The target, nitrogen regulatory protein P-II from Alphaproteobacteria, had the sequence: MTAFELSLHRLRKIEIVVRAEDHHMVEDLLEASGIGGWTKIRDVAGMGHSGFHQGKTIFNDQTGLVMYVGVAESKVISDVARGLSRLFETRAGVTFLSDVEVIRSDYFATHETVAR

The starting binder, a nanobody (VHH), had the sequence: EVQLVESGGGVVQPGGSLRLSCAASGFTFIFFNMHWVRQAPGKGPEWVSSISWHENTTLYADSVKGRFTISRDNSKNTLYLQMNSLRPEDTALYYCARTIMILLPPFLTMEDFTYSSQGTLVTVSS

Predicted complex (target, then binder):
């Protein structure tokens, strides 16, 4: 009975879509948060709704977007989200948060990956 | 590459004041906690002050409380240390350093700092 025998750990997932030119700011934020790792997906395409008359976010270039996926403890993801809130005051982007369960919870621990 | 460049040191008399600056480049400054660390001649490094990345927490070593003020200007990628009422024991090479968001006093060790090897020298003497 595998599902009952699994030790599942609840974590938070963050997904981040920005223009490729802003990749360094997002990667610095992820590093600064102490997150253990992330997945970068290049060549992302999307359609932003620019709003009715003063649209602020536009994804005009199909090859100009990059996506990041990170999973960590709630506090770490909260810090990333706060940093993105500051970043998005001046840069285009979107982010999505969700709850997830993982099988290898020690793999996502941030304490062992903290920069010296 | 990450660079931190200190400036503003010099020779002052006891009771004098100095303002140190640390220019940061090669990373996104607003996401990192920033710190001042000093090293007196022949001594080990000593933590002086910290300011959190979201600027809501400032911390000071007991030896400098009330005399030193840490601040940051995120629009200029610059960290500051205003040093007032300087004493001879404040004589040291001063470094700025950065840490990730979760590393602030008291949860730091001196090994957690990333800082420049240059520093700026403060000499307090008559």
């Amino acid at each position: 009975m595998t599902a009952f025998e699994l030790s599942l750990h609840r974590l938070r997932k963050i997904e981040i879509v920005v223009r490729a030119e802003d990749h360094h700011m997002v990667e610095d934020l992820l590093e600064a948060s102490g997150i253990g790792g992330w997945t970068k997906i290049r060549d992302v395409a999307g359609m932003g709704h620019s709003g009715f008359h003063q649209g602020k976010t536009i994804f005009n270039d199909q090859t100009g977007l990059v996506m990041y996926v990170g999973v960590a403890e709630s506090k770490v993801i909260s810090d990333v989200a706060r940093g993105l809130s500051r970043l998005f005051e001046t840069r285009a982007g979107v982010t999505f948060l969700s709850d997830v369960e993982v099988i290898r919870s020690d793999y996502f621990a941030t304490h062992e990956t903290v920069a010296r | 590459e990450v660079q931190l460049v200190e400036s503003g040191g010099g020779v002052v008399q006891p009771g004098g004041s100095l303002r140190l600056s640390c220019a940061a480049s090669g990373f996104t400054f607003i996401f990192f906690n920033m710190h001042w660390v000093r090293q007196a001649p022949g001594k080990g490094p000593e933590w002086v002050s910290s300011i959190s990345w979201h600027e809501n927490t400032t911390l000071y070593a007991d030896s400098v409380k009330g005399r030193f003020t840490i601040s940051r200007d995120n629009s200029k990628n610059t960290l500051y240390l205003q040093m007032n009422s300087l004493r001879p024991e404040d004589t040291a090479l001063y470094y700025c350093a950065r840490t990730i968001m979760i590393l602030l006093p008291p949860f730091l060790t001196m090994e957690d700092f990333t800082y420049s090897s240059q520093g700026t020298l403060v000499t307090v003497s008559s």

The site was largely helical. One stretch of the target contributed H24, M25, D28, L29, E31, A32 and S33, followed by the loop residue G34, and another contributed D79, R82, G83, R86 and L87. The nanobody faced this surface with its three variable loops, CDR1, CDR2 and CDR3. Residues were numbered sequentially along each chain, without an antibody numbering scheme.

All structures were computed, and the effect of each edit was inferred from the predicted interface rather than measured. Each design was made from the running best, initially the starting binder, and compared with it.

## Design 1: M101→Y

Binder M101, in CDR3, lay against target A32, S33 and D79, and its backbone was hydrogen-bonded to that of A32. The edit to tyrosine was predicted to be deleterious and was not kept. The variant could not be placed reliably on the target, so its contacts were unknown. A rigid ring may have fitted poorly where flexible methionine could bend between the helices.

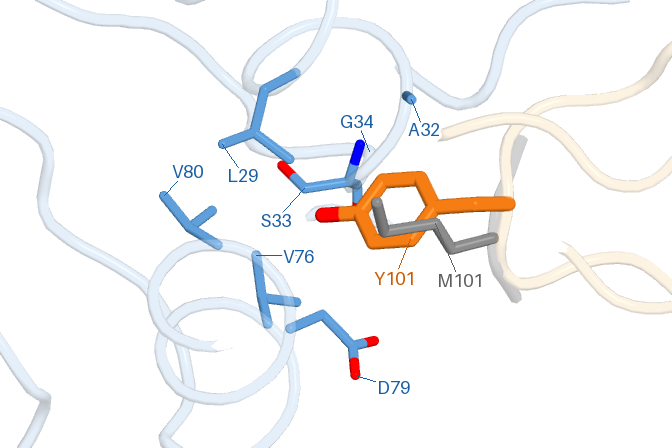
M101→Y laid onto the earlier pose, with the old side chain gray, the new one orange and target residues, including L29, A32, S33 and D79, blue. Here and below, any dashes link polar atoms that lie close in one sampled model; the text counts only contacts that most of the models share.

## Design 2: I102→S

The next CDR3 residue, I102, only grazed V114 near the target's C terminus. With serine there, predicted binding was greatly improved, and this design became the running best. S102 made marginal contact with target A115 and R116, while binder L103 came to rest against R116. A small polar residue may have suited this lightly contacting position better, although such modest changes did not explain the size of the gain.

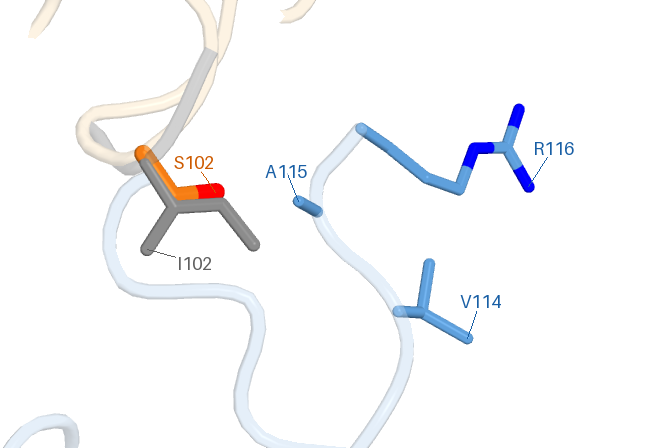
I102→S beside target V114, A115 and R116.

## Design 3: F31→E

In the running best, F31 of CDR1 sat against target L29 and G83, spanning both helical stretches. Glutamate was predicted to weaken binding severely, and phenylalanine was retained. No dependable arrangement of the complex emerged. A leucine and a glycine offer a charged group little compensation for lost water, so this patch probably required a nonpolar partner.

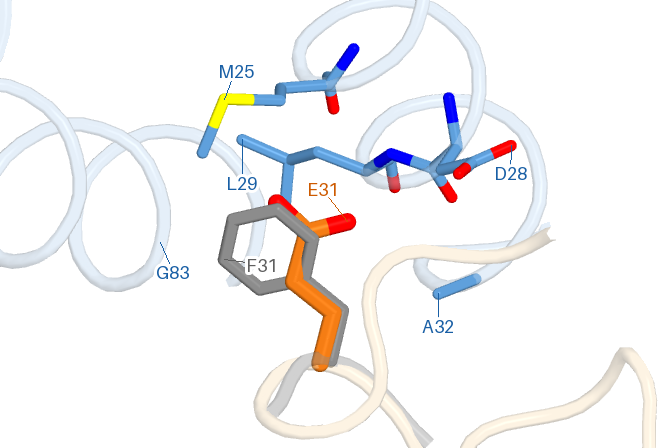
F31→E superimposed on the earlier pose, with target M25, D28, L29, A32 and G83.

## Design 4: T28→I

Binder T28 touched target M25 and D28, and formed hydrogen bonds to D28 through both backbone and side chain. Isoleucine was predicted to be very harmful and was dropped. The binder's position on the target became uncertain. Isoleucine is branched like threonine but has no hydroxyl, which suggested that hydrogen bonding to the aspartate mattered, though the added bulk could also have contributed.

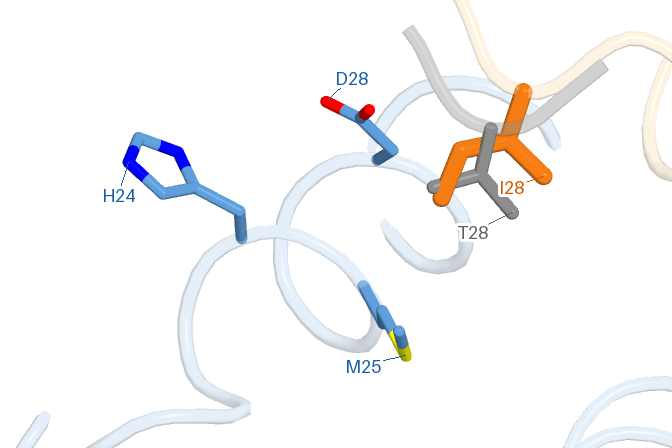
T28→I with target H24, M25 and D28.

## Design 5: F107→G

F107, further along CDR3, brushed target A115 and R116. Predicted binding was stronger with glycine, and the edit was carried forward alongside I102→S. G107 had no persistent target contact. Binder L103 lost its contact with target R116, binder D112 lost its salt bridge to the same arginine, and the backbone hydrogen bond between binder W53 and target R86 disappeared. These losses did not account for a gain; removing a large, little-used ring may have let the loop settle differently.

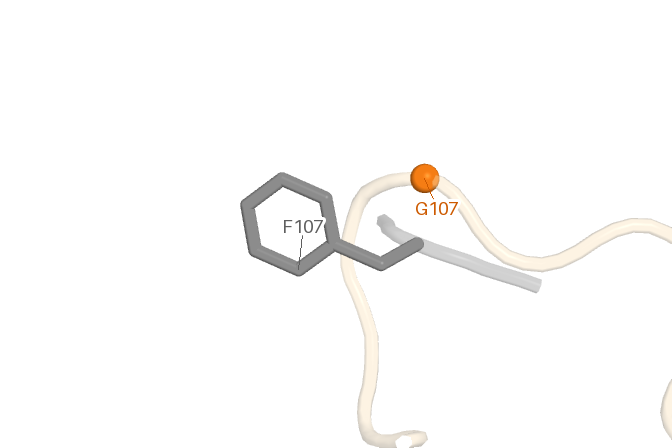
F107→G, with no target residue near enough to be drawn.

## Design 6: F27→R

Binder F27, in CDR1, made only glancing contact with target D28. Arginine reduced predicted binding, leaving the running best as it was. R27 lay against D28 and formed a salt bridge with it, and binder F32 gained contact with target E31, but binder T28 lost a hydrogen bond to D28. The arginine may have competed for the aspartate, displacing an interaction worth more than the new charge pair.

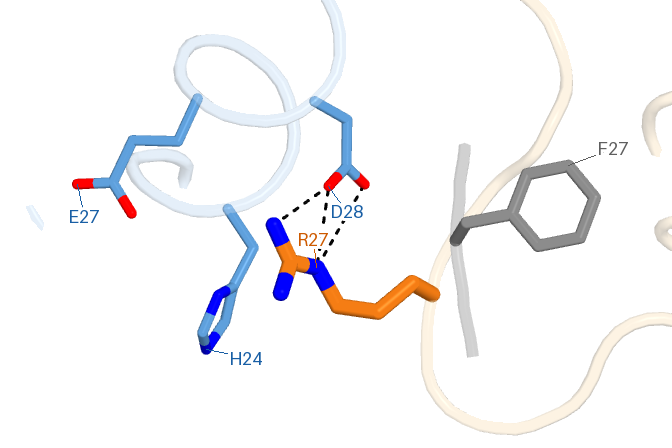
F27→R near target H24, E27 and D28.

## Design 7: I100→L

I100 of CDR3 rested on target A32. The edit to leucine was predicted to be neutral and was not adopted. L100 kept the same contact. Elsewhere, binder W53 regained its backbone hydrogen bond with target R86, while binder H54 lost a hydrogen bond to target R82. The small methyl group of the target alanine seemed to accept either aliphatic shape.

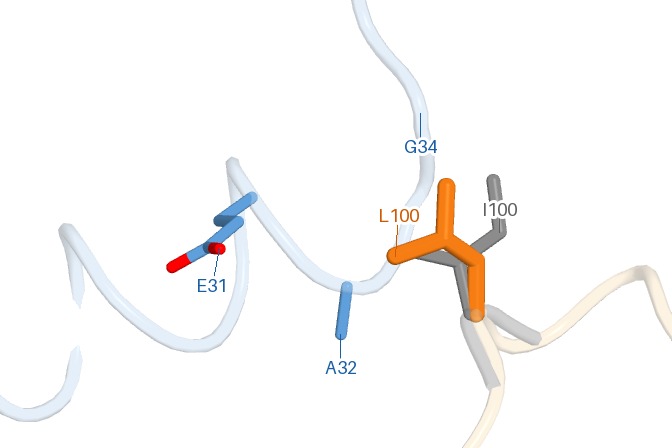
I100→L facing target E31, A32 and G34.

## Design 8: M101→V

Binder M101 now contacted target L29 as well as A32, S33 and D79, and still made its backbone hydrogen bond with A32. Predicted binding was much weaker with valine, so methionine stayed. V101 preserved the hydrogen bond and the other contacts but no longer reached L29. A short, branched side chain apparently could not fill the space as the longer, pliable methionine did.

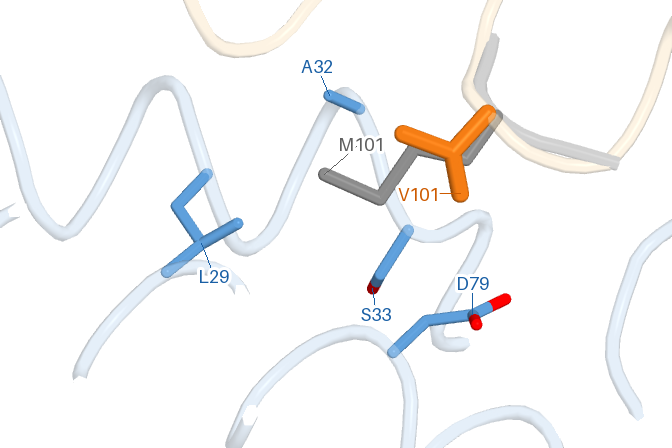
M101→V among target L29, A32, S33 and D79.

## Design 9: F31→V

The ring of binder F31 lay across target D28, L29 and G83. Its replacement by valine was predicted to be strongly deleterious and was discarded. V31 touched target L29 and A32 but not D28 or G83, while binder I30 gained contact with target L87. Taken with the glutamate result, this suggested that nonpolar character alone was insufficient, and that a broad ring was needed to cover the surface left open by the target glycine.

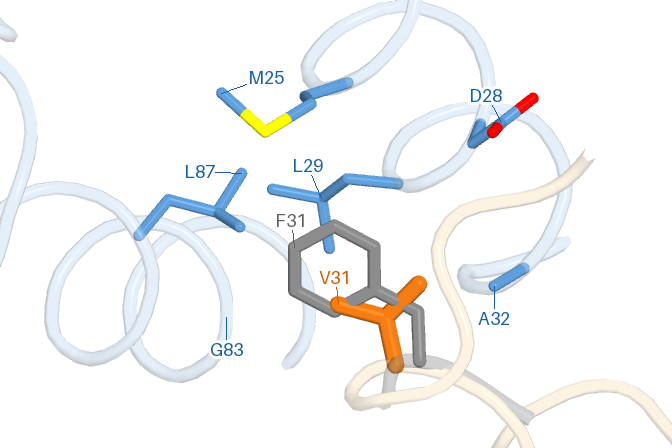
F31→V with target residues including D28, L29, A32, G83 and L87.

## Design 10: I30→R

Binder I30, in CDR1, was just within reach of target R86. Arginine at this position was predicted to weaken binding, and the running best was retained. R30 made fuller contact with R86, but in doing so brought positive charges close together. Their repulsion probably outweighed any benefit of the added contact.

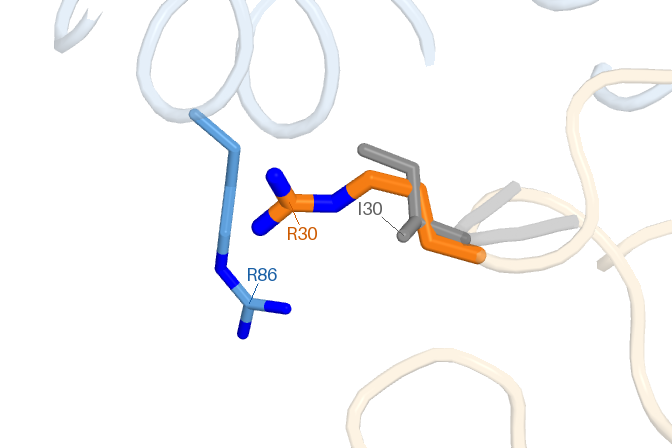
I30→R next to target R86.

## Design 11: I100→E

This edit put glutamate in place of binder I100, whose contact was with target A32. It was predicted to be harmful and was not carried forward. E100 still met A32, and target R86 gained a contact with binder I30 and a backbone hydrogen bond with binder W53. Since leucine had been tolerated, the likely cost was a negative charge placed on a nonpolar spot near target E31.

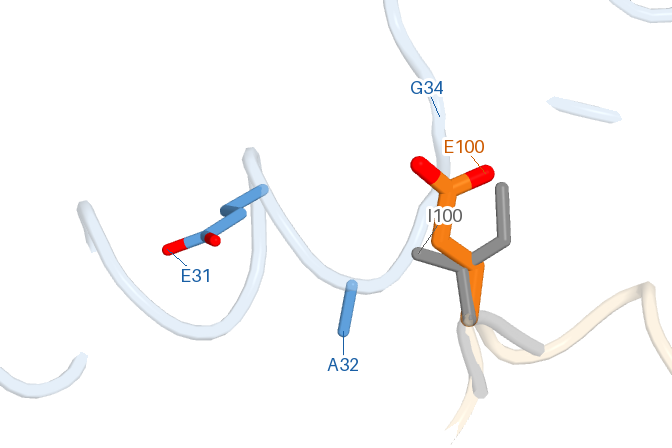
I100→E alongside target E31, A32 and G34.

## Design 12: F27→W

Binder F27, which skimmed target D28, was changed to tryptophan. Predicted binding was improved, making this the running best. W27 itself touched D28 only lightly. Binder I30 gained contact with target R86, binder W53 recovered its backbone hydrogen bond with R86, and binder H54 lost its hydrogen bond to target R82. Unlike arginine, the larger ring left the hydrogen bonding of binder T28 intact. It may have helped by supporting the shape of CDR1, but the contacts did not establish a cause.

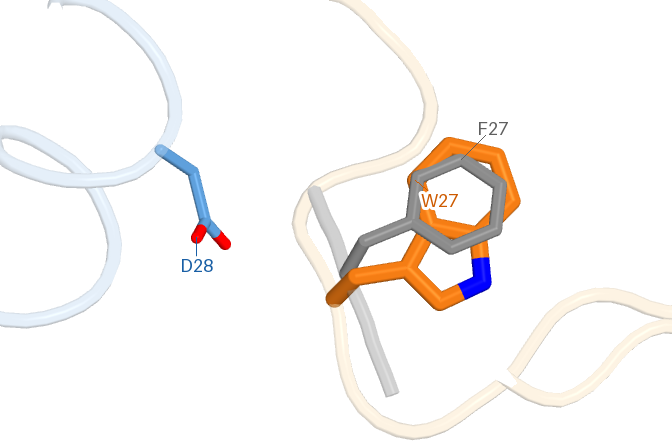
F27→W beside target D28.

## Design 13: T28→F

Binder T28 still lay against target M25 and D28 and was hydrogen-bonded to the latter. Phenylalanine sharply reduced predicted binding and was rejected. F28 added contact with target H24 and kept the backbone hydrogen bond to D28, but the side-chain bond was gone. Binder F31 also reached target M25, and binder H54 bonded to target R82 again. As with isoleucine, the missing hydroxyl was the likely cause, and broader contact did not make up for it.

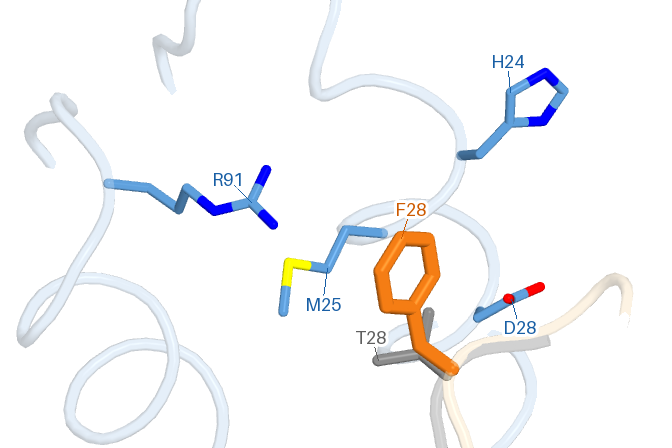
T28→F with target H24, M25, D28 and R91.

## Design 14: E111→D

E111, late in CDR3, had no lasting contact with the target. Predicted binding was essentially unchanged when it was shortened to aspartate, and the running best kept glutamate. D111 likewise formed no stable contact, although binder H54 gained a hydrogen bond and closer contact with target R82. The result was consistent with an edit that preserved charge outside the main interface.

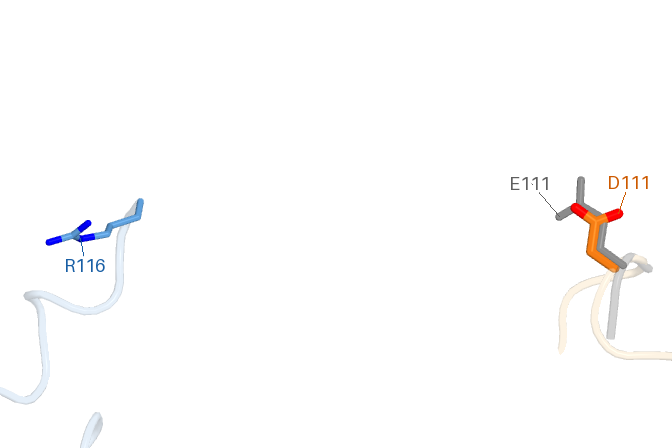
E111→D shown with target R116.

## Design 15: S102→G

By this stage, binder S102 had no regular partner on the target. The edit to glycine was predicted to be deleterious, and serine remained. G102 made faint contact with target R116, which did not explain the decline. Serine had now been favored over both isoleucine and glycine, perhaps because it avoided nonpolar bulk without loosening the backbone next to binder M101.

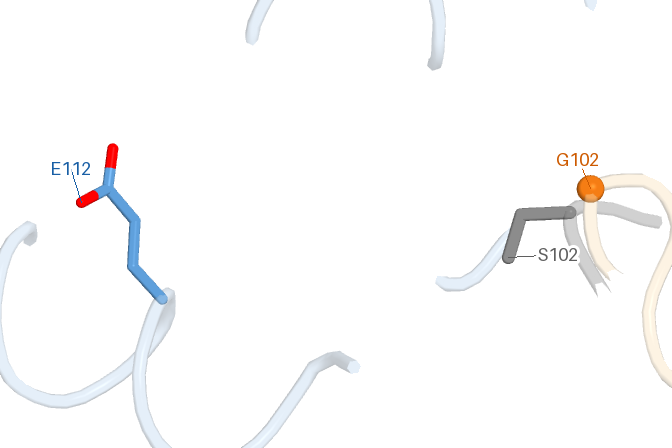
S102→G shown with target E112.

## Design 16: R98→E

Binder R98, at the base of CDR3, formed a salt bridge with target E31. Reversing its charge made predicted binding far weaker, and the edit was set aside. The modelled complex was too uncertain for contacts to be assigned. The simplest interpretation was that an attractive pair had been replaced by repulsion between glutamates.

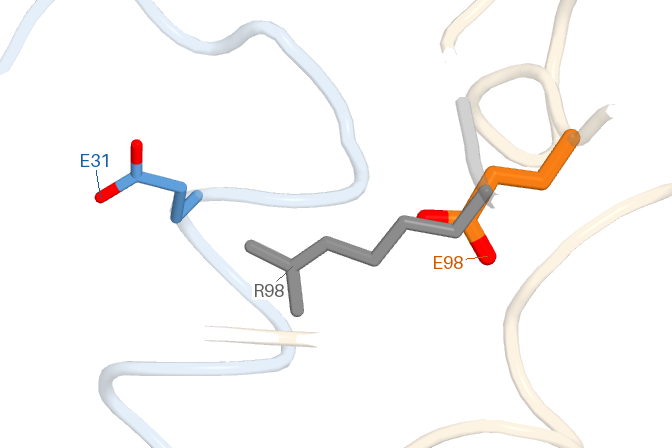
R98→E opposite target E31.

## Design 17: H54→E

In the running best, H54 of CDR2 made only slight contact with target R82 and R86. Glutamate was predicted to strengthen binding, and the edit joined those already kept. E54 formed a salt bridge with R82. Histidine's hydrogen bond to that arginine had come and gone between designs, and a full negative charge probably suited this basic part of the site better.

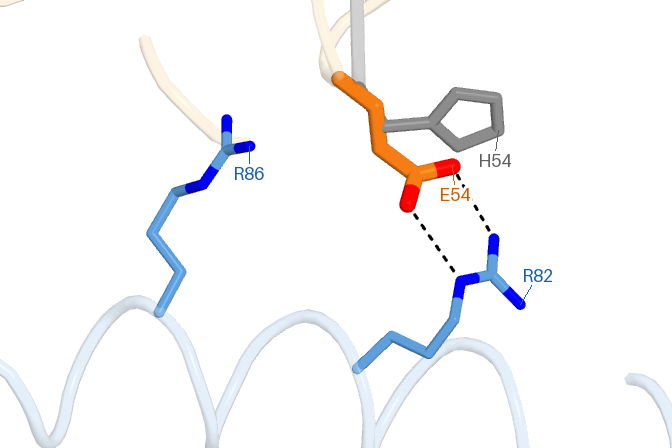
H54→E with target R82 and R86.

## Design 18: M101→F

Phenylalanine replaced binder M101, which was nestled among target L29, A32, S33 and D79. The edit was predicted to be highly deleterious, and the running best stood. F101 retained all those contacts and the backbone hydrogen bond with A32, so the contacts alone gave no explanation. Together with the tyrosine and valine results, this pointed to a space shaped for a long, slender, flexible side chain.

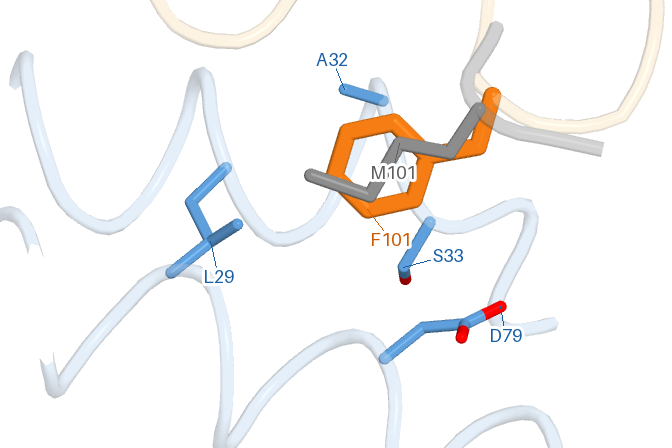
M101→F among target L29, A32, S33 and D79.

## The best design and the target's preferences

Design 17 was the best overall. It carried F27→W + H54→E + I102→S + F107→G, its modelled interface was confident, and its predicted binding was much stronger than that of the starting binder.

Its sequence was: EVQLVESGGGVVQPGGSLRLSCAASGWTFIFFNMHWVRQAPGKGPEWVSSISWEENTTLYADSVKGRFTISRDNSKNTLYLQMNSLRPEDTALYYCARTIMSLLPPGLTMEDFTYSSQGTLVTVSS

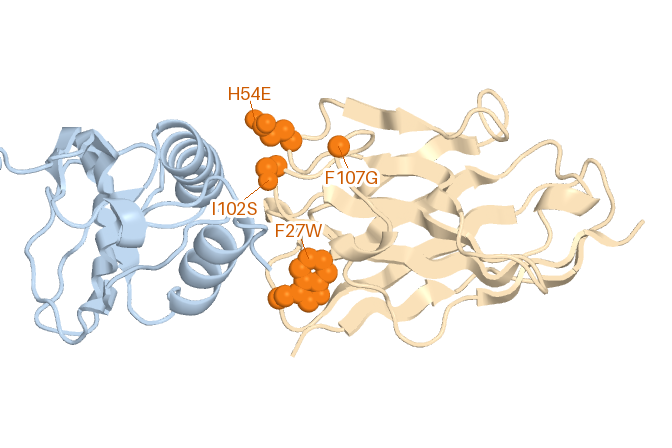
The whole final complex, with the target pale blue, the binder pale orange and the side chains that differ from the start as orange spheres.

The predictions favored an interface carried by binder positions 28, 31, 98 and 101. These called for a small hydroxyl-bearing threonine at 28 to bond with target D28, a broad aromatic ring at 31 over target L29 and G83, a positive charge at 98 opposite target E31, and a flexible methionine at 101 reaching target L29 between the helices. Binder F32 against target A32 and binder W53 against target R82 and G83 also contributed contacts, but neither was varied.

Around this core, the predictions favored binder glutamate at 54 to pair with target R82, and isoleucine or leucine at 100 over target A32. They also preferred binder tryptophan at 27, serine at 102 and glycine at 107, for reasons that appeared to be indirect. They disfavored like charges near target E31 or R86, loss of the binder's hydroxyl at 28, a small or acidic residue at 31, and a ring or short branched chain at 101. Added contacts were not favored when they cost the hydrogen bond between binder T28 and target D28.